# Reworking a helical minibinder on an armadillo repeat protein

The target was armadillo repeat-containing protein 7 from Mesangiospermae, in a sequence that may cover only one domain of it.

Target sequence: MKGTRRELLQTCQISHMTLITTPLCASQLNILELFLDCITEPNERLVEFGVGGICNSCVDPANASVITQCGGIPLVVQCLSSPVKNTVNYALGALYYLCNPSTKNEILKPDVHRIIRDYSAAGAVNSSFSNLANAFLDKHVNS

The binder was a helical minibinder of 94 residues.

Starting binder sequence: NLSKEEIVEKNSEAIDKVKKFLTDNPDASDEELNKELLKAAEEMKSILEEAGLKDSRFMKFIDSIIELLEMGGQVPVMFFSPEQIESLVEYLIN

The two are predicted to dock like this:
């Protein structure tokens, strides 16, 4: 368990994350809003920044809940199809934390489930995708 | 007043200090990391003030980061390429 959590964080390029346990404040909403806005931009560099910020924030369940309420799940799902390696890594990592019993059906529509399984099978091409996809499947599908 | 290129360069330098800290201190505590992040955020705030950008979305973002760090909260640490920093600066100063 410790190795899986650490590997997930390292693969998402997250070095030191702790959960924010206090109620979400205006400053935190402003930060999350910026991340979500950047995901909607045509510039892939901004998209990577945005979904990377979302991924790092989702470790905190309070942030994950707000991101879900703000419509973040469809935006993160769209990032799974990005040509940018880090954007896909961040999207897989974010979905690991965003997926719970209440959001599972929204996330795991048949096409998304297939995409994640395809990444799981692609270990020879990209071990980061395979590791992150397997972590998601182990936790939310095959458990 | 600082040019866009100078803002990008100075922000990249502040980020590089955090990268170096993490490389040099892989076992750093959350408190130690927060202190380094706060130093970098305050440096970025000073850069934006010098650039005349106190009313920008960039300043609003930096102030939000500083507030969370001062409250003892944790913020995501991300590392970006110079091209990503340039894109972000351009987006945030408008």
């Amino acid at each position: 368990m410790k190795g899986t959590r650490r590997e997930l964080l390292q693969t998402c390029q997250i070095s030191h994350m702790t959960l924010i346990t206090t109620p979400l404040c205006a400053s935190q909403l402003n930060i999350l809003e910026l991340f979500l806005d950047c995901i909607t931009e045509p510039n892939e560099r901004l998209v990577e920044f945005g979904v990377g910020g979302i991924c790092n924030s989702c470790v905190d369940p309070a942030n994950a809940s707000v991101i879900t309420q703000c419509g973040g799940i469809p935006l993160v799902v769209q990032c799974l199809s990005s040509p940018v390696k880090n954007t896909v890594n961040y999207a897989l990592g974010a979905l690991y934390y965003l997926c719970n019993p209440s959001t599972k059906n929204e996330i795991l529509k048949p096409d998304v489930h297939r995409i994640i399984r395809d990444y799981s099978a692609a270990g020879a091409v990209n071990s980061s995708f395979s590791n992150l996809a397997n972590a998601f499947l182990d936790k939310h599908v095959n458990s | 007043n600082l040019s866009k290129e100078e803002i990008v360069e100075k922000n990249s330098e502040a980020i590089d200090k955090v990268k170096k800290f993490l490389t040099d201190n892989p076992d750093a505590s959350d408190e130690e990391l927060n202190k380094e992040l706060l130093k970098a955020a305050e440096e970025m705030k000073s850069i934006l003030e010098e650039a005349g950008l106190k009313d920008s979305r960039f300043m609003k973002f930096i102030d939000s980061i500083i507030e969370l760090l001062e409250m003892g909260g944790q913020v995501p640490v991300m590392f970006f390429s110079p091209e990503q920093i340039e894109s972000l600066v351009e987006y945030l100063i408008n």

The binder laid its third and fourth helices, and the loop between them, across a largely helical surface of the target. On helix 3, binder F61, I65 and L68 packed around target I31, while binder R57 formed a salt bridge with target D37. In the loop, binder M78 and F80 met target F49. On helix 4, binder Y91 packed on target L34, C38, E41 and L46. The site therefore mixed nonpolar patches with charged and polar edges.

Both the structures and the binding effects described here were computed, not measured. Each mutant was built from the current lead, the best-ranked design so far, and its edits were kept only if it took over that place.

## 1. E83→S and Y91→L

Both edits fell on binder helix 4. E83 packed on target R45, and Y91 packed on target L34, C38, E41 and L46.

The mutant was predicted to be deleterious, so the starting design remained the current lead. S83 still touched target R45, but L91 kept only target E41 and L46, and the pose shifted. Leucine lacks tyrosine's aromatic ring, which may explain the lost contacts, although the edits were not tested apart.

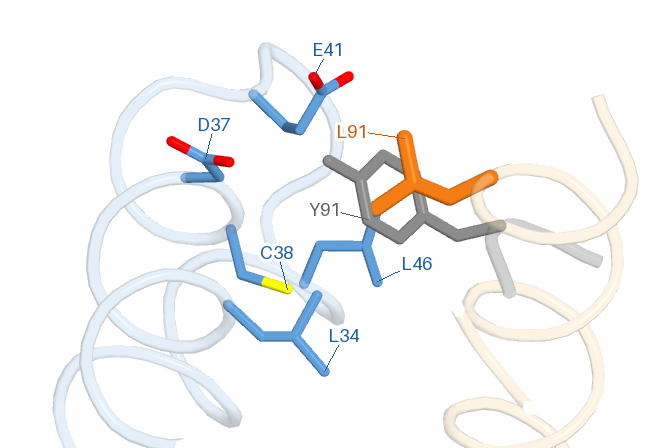
Close-up of Y91→L, with the old side chain in gray, the new one in orange and target residues L34, D37, C38, E41 and L46 in blue. In every panel, a dashed line is a polar contact in that particular model; the discussion ignores those that don't recur across predictions.

## 2. F80→L and Q84→T

Binder F80, in the loop, packed on target F49. Binder Q84, on helix 4, packed on target R45 and hydrogen-bonded to target E48.

Predicted affinity increased, and this mutant became the current lead with both edits. L80 still packed on target F49 and T84 on target R45, but the hydrogen bond to target E48 was gone and the pose had shifted. The listed contacts show losses rather than gains, so they do not explain the improvement.

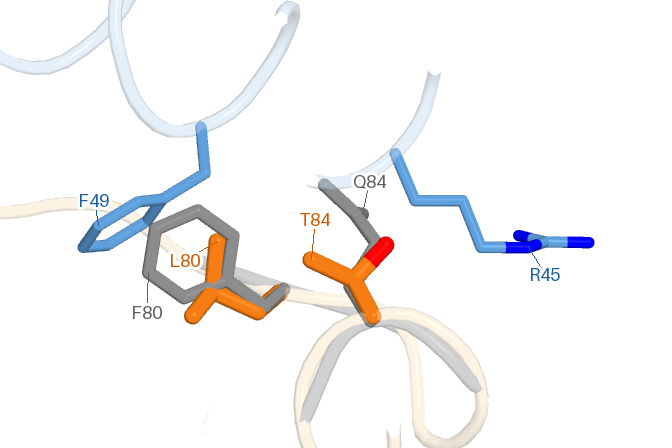
Close-up of F80→L and Q84→T near target R45 and F49, with the old binder laid onto the new pose.

## 3. F79→M and I85→L

Binder F79 sat in the loop and I85 on helix 4. Neither had a lasting contact with the target.

The pair was predicted to stabilize the complex, and both edits were carried forward in a new current lead. M79 and L85 were likewise without steady target contacts, though the pose moved. Direct contacts offer no reason for the gain.

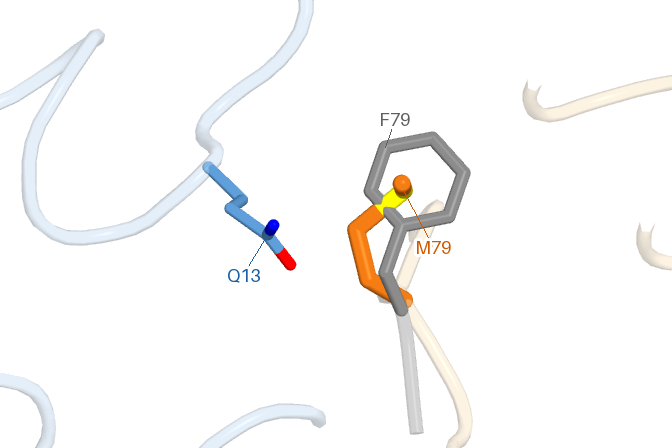
Close-up of F79→M near target Q13, with the old binder laid onto the new pose.

## 4. D30→R, S64→M, L68→I and L80→I

The side chain of binder D30, on helix 2, hydrogen-bonded to the backbone of target M17 and T18 and packed on M17. On helix 3, S64 packed on target S27 and I31 and hydrogen-bonded to target N30, while L68 packed on target Q28 and I31. Loop residue L80 packed on target F49.

Predicted affinity decreased sharply, and the current lead was unchanged. R30 lost its predecessor's contacts. M64 packed on target S27, N30 and I31 without the hydrogen bond, I68 exchanged target I31 for S27, and I80 stayed on F49. Reversing the charge at position 30 probably cost the links to M17 and T18, but its share of the drop is unknown.

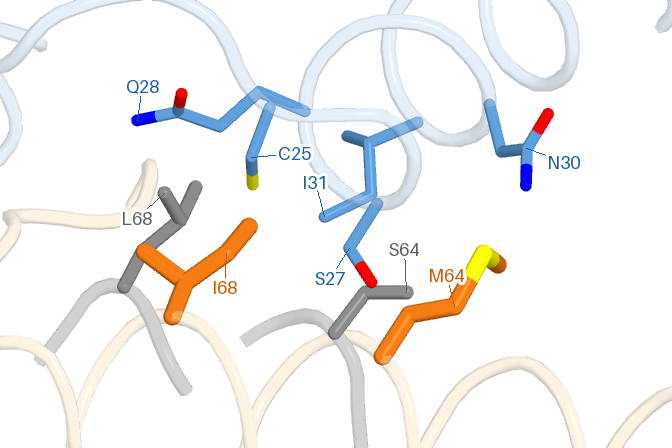
Close-up of S64→M and L68→I beside target C25, S27, Q28, N30 and I31.

## 5. L37→F, L68→M, P76→L and E83→W

Binder L37, on helix 2, had no steady target contact. L68 packed on target Q28 and I31, loop residue P76 on target F35, and E83 on target R45.

This mutant was predicted to be strongly deleterious, leaving the current lead in place. The pose shifted: M68 reached target L19, S27 and Q28 but lost I31, while L76 left F35 for target L9 and formed a backbone-to-backbone hydrogen bond with target T18. W83 still packed on R45, and F37 touched nothing steadily. Binder D30 even gained a salt bridge with target R6, so a count of contacts would not have foretold the result.

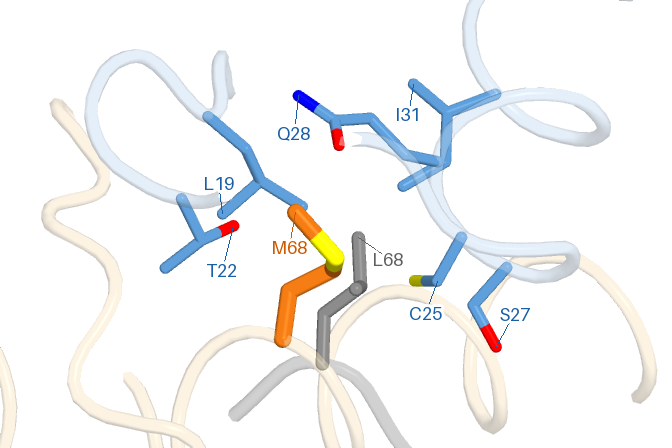
Close-up of L68→M beside target L19, T22, C25, S27, Q28 and I31.

## 6. R57→K and M79→F

Binder R57, on helix 3, formed a salt bridge with target D37. M79, in the loop, had no steady target contact.

The combination was predicted to destabilize the complex, and the current lead stood. K57 carried the same positive charge but made no steady contact in the shifted pose, and F79 made none either. Loss of the charge pairing with D37 is a plausible contributor, since binder Q74 and T84 gained packing elsewhere without rescuing the prediction.

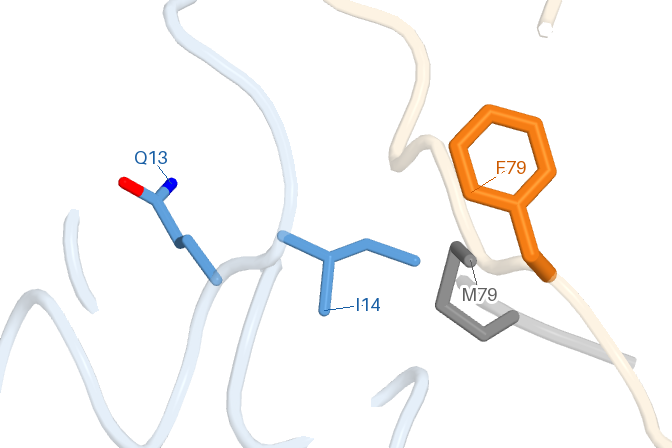
Close-up of M79→F near target Q13 and I14.

## 7. L33→M and Y91→Q

Binder L33, on helix 2, lacked a steady target contact. Y91 packed on target L34, C38, E41 and L46.

Predicted affinity fell by a large margin, so neither edit was kept. Q91 hydrogen-bonded to target E41 and packed on L46, but no longer reached L34 or C38; M33 remained without steady contact. As with leucine, the missing aromatic ring may have left this patch less well covered, and the new hydrogen bond did not make up for it.

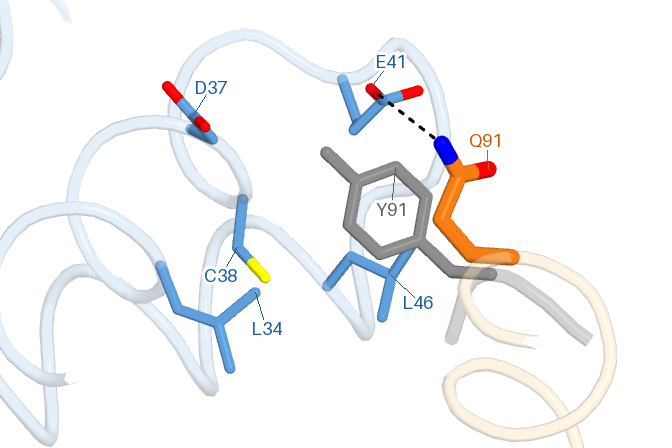
Close-up of Y91→Q beside target L34, D37, C38, E41 and L46.

## 8. K60→H, E67→D, L68→F and L92→K

On binder helix 3, K60 packed on target N30, E67 packed on and hydrogen-bonded to target S27, and L68 packed on target Q28 and I31. On helix 4, L92 packed on target L34.

The four edits together were predicted to be strongly deleterious, and the current lead did not change. The model could not place this mutant reliably, so its new contacts cannot be read. One likely difficulty was L92→K, which set a charged side chain against nonpolar target L34.

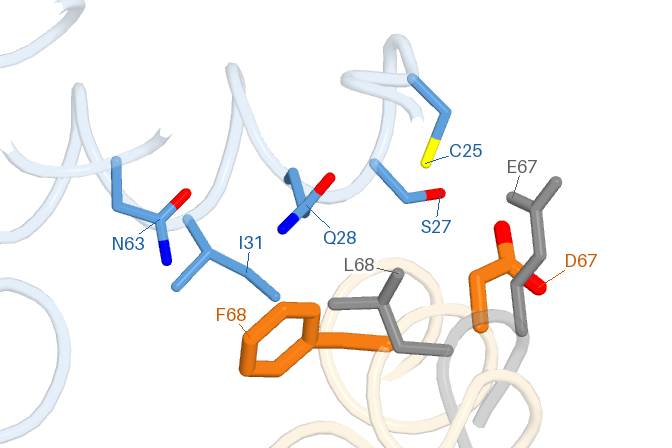
Close-up of E67→D and L68→F near target C25, S27, Q28, I31 and N63, with the mutant laid onto the earlier design's pose.

## 9. L88→F and Y91→R

Both residues lay on binder helix 4. L88 packed on target L46 and F49, and Y91 on target L34, C38, E41 and L46.

The pair was predicted to destabilize the complex severely, and the current lead was retained. F88 held its contacts and added target L34. R91 formed a salt bridge with target E41 and packed on E41 and L46, yet lost L34 and C38. The absent aromatic ring at position 91 again offers a possible reason, though F88 was never tested alone.

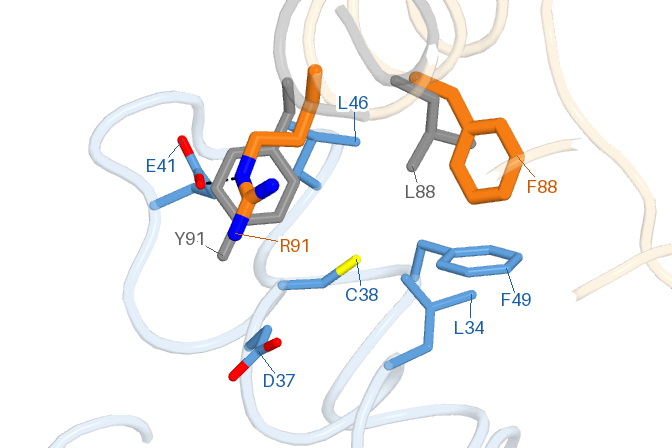
Close-up of L88→F and Y91→R beside target L34, D37, C38, E41, L46 and F49.

## 10. I65→A and L68→F

These neighbors on binder helix 3 shared a target residue: I65 packed on I31, and L68 on Q28 and I31.

A large decrease in predicted affinity followed, so the current lead was kept. No dependable pose emerged, which leaves the new contacts unknown. Alanine is much smaller than isoleucine and probably offered target I31 less nonpolar surface, but L68→F may have contributed as well.

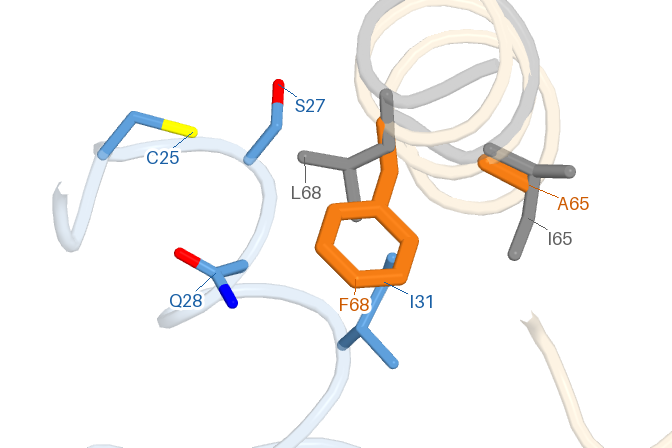
Close-up of I65→A and L68→F near target C25, S27, Q28 and I31, with the mutant laid onto the earlier design's pose.

## 11. L80→F and T84→Q

Binder L80 packed on target F49, while T84 made only marginal contact with target R45 and F49. The edits put back the starting residues at both positions.

This mutant was predicted to be deleterious, and L80 and T84 stayed in the current lead. F80 packed on target F49 and Q84 on target R45, so the contacts do not account for the decline. The result did agree with the earlier gain when the same two positions were changed the other way.

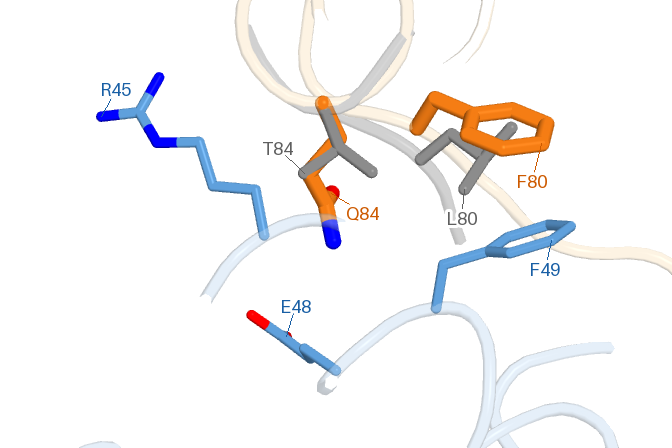
Close-up of L80→F and T84→Q beside target R45, E48 and F49.

## 12. G72→I and M79→T

Binder G72, in the loop, had a glancing contact with target I20. M79 had no steady one.

The mutant was predicted to be strongly deleterious and did not replace the current lead. I72 made a similarly faint contact, now with target Q28, and T79 made none that lasted. Such small changes at the interface do not explain so large a loss.

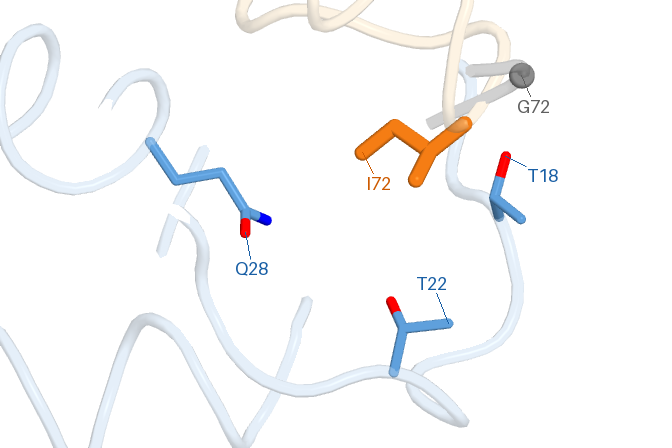
Close-up of G72→I near target T18, T22 and Q28.

## 13. R57→N and T84→Y

Binder R57 held its salt bridge with target D37, and T84 lightly touched target R45 and F49.

Predicted affinity decreased, and both edits were dropped. Y84 packed on target R45, E48 and F49 and hydrogen-bonded to E48, but the pose shifted and N57 had no steady contact. Asparagine is uncharged and cannot form a salt bridge with D37, a loss that may have outweighed the gains at position 84.

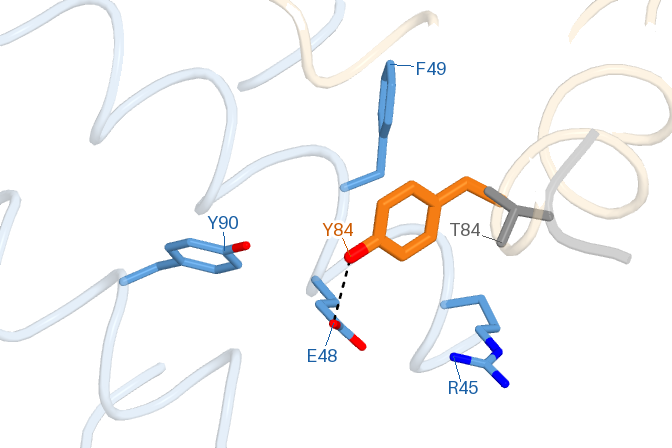
Close-up of T84→Y beside target R45, E48, F49 and Y90, with the old binder laid onto the new pose.

## 14. F61→V and M79→F

Binder F61, on helix 3, packed on target I31 and L34. M79 still lacked a steady partner.

The pair was predicted to be neutral, so the current lead stayed as it was. V61 kept target L34 but lost I31, as its smaller size might suggest, and F79 found no lasting contact. Whether F79 offset a cost at position 61 cannot be told.

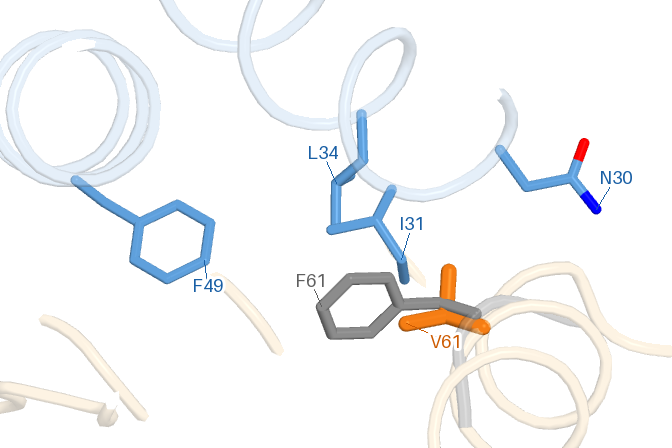
Close-up of F61→V beside target N30, I31, L34 and F49.

## 15. R57→P and Q74→F

Binder R57 paired with target D37, while loop residue Q74 brushed target T18.

The complex was predicted to be greatly destabilized, and the current lead survived unchanged. F74 packed on target L19, but P57 had no steady contact. Proline's side chain carries no charge, so the salt bridge was lost once more, which probably contributed.

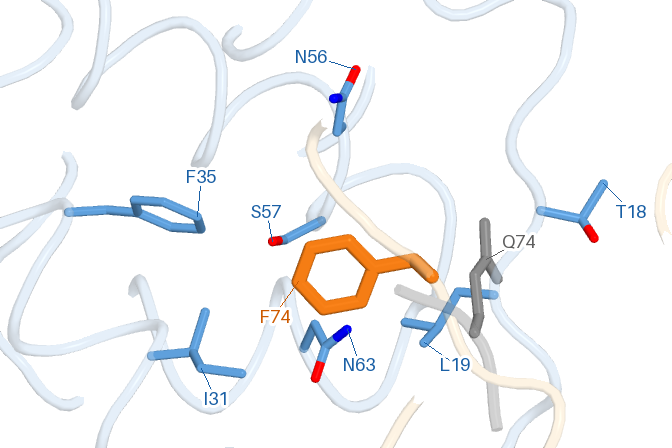
Close-up of Q74→F near target T18, L19, I31, F35, N56, S57 and N63.

## 16. E67→D, P76→N, L80→F and S87→A

Binder E67 packed on and hydrogen-bonded to target S27. P76 packed on target F35, and L80 on target F49. S87, on helix 4, hydrogen-bonded to target N43 and packed on target L46.

The set was predicted to be beneficial, and all four edits entered a new current lead. D67 kept the hydrogen bond to S27, N76 grazed target N56, F80 packed on F49, and A87 kept L46 but not N43. In the shifted pose, binder M79 and T84 also packed on target F49, while Y91 lost L34. The fuller packing around aromatic F49 may have helped, but no single edit can be credited.

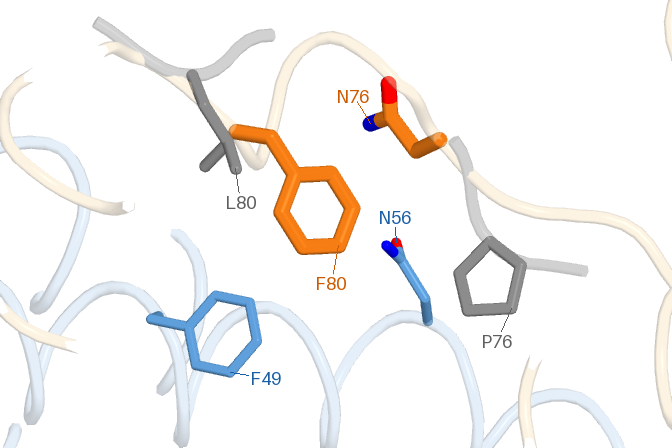
Close-up of P76→N and L80→F near target F49 and N56, with the old binder laid onto the new pose.

## 17. L68→Y, L88→R, Y91→M and L92→I

In this lead, binder L68 packed on target I31, L88 on target L46 and F49, Y91 on target C38, E41 and L46, and L92 on target L34.

The mutant was predicted to be strongly deleterious, and the current lead held. Its pose was too uncertain for contacts to be assigned. L88→R would have placed a charge against nonpolar L46 and F49, a likely problem, though three other edits came with it.

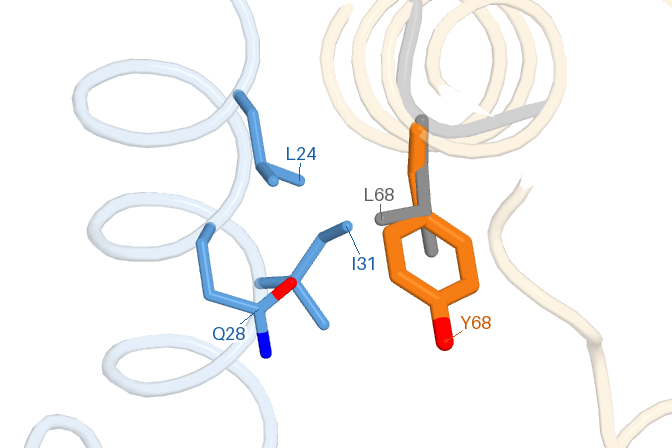
Close-up of L68→Y near target L24, Q28 and I31, with the mutant laid onto the earlier design's pose.

## The final design

The best design overall was the lead established by E67→D, P76→N, L80→F and S87→A, which also retained Q84→T, F79→M and I85→L. Position 80 had returned to its original phenylalanine. Predicted affinity was far higher than for the starting design.

Final binder sequence: NLSKEEIVEKNSEAIDKVKKFLTDNPDASDEELNKELLKAAEEMKSILEEAGLKDSRFMKFIDSIIDLLEMGGQVNVMMFSPETLEALVEYLIN

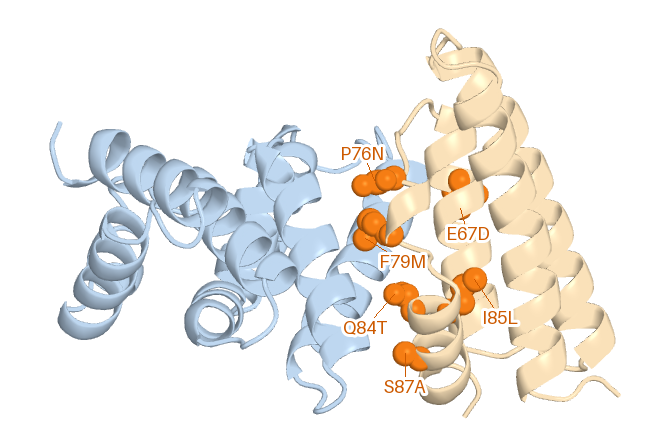
The whole final complex, with the target in pale blue, the binder in pale orange and the side chains that differ from the start as orange spheres.

## What this target wants from a binder

The predictions favor a nonpolar core on helix 3, with binder I65 and L68 against target I31. Every replacement of L68, whether isoleucine, methionine, phenylalanine or tyrosine, came in a strongly deleterious mutant, so leucine is the safest choice, although none was tested alone. F61 seems more tolerant: valine there was predicted to be neutral alongside M79→F.

At position 57, arginine is favored for its salt bridge with target D37. Lysine, asparagine and proline all lost it in mutants predicted to be worse, so positive charge alone may not suffice. An acid at position 67 suits target S27, and aspartate was accepted in the final design.

Around target F49, the predictions favor nonpolar side chains at positions 79, 80 and 88. Both leucine and phenylalanine at position 80 appeared in successful leads, so its neighbors probably matter. Threonine at position 84 fared better than glutamine or tyrosine, always with other edits present.

On helix 4, tyrosine at position 91 is the best-supported choice beside target C38, E41 and L46. Leucine, glutamine, arginine and methionine all appeared in worse mutants, even when a polar contact with E41 was gained. Leucine is favored at position 92 against target L34. Charged residues at positions 88 and 92 are best avoided, as is trading broad nonpolar packing for one new polar contact. Because most edits came in groups, these remain preferences to test, not settled rules.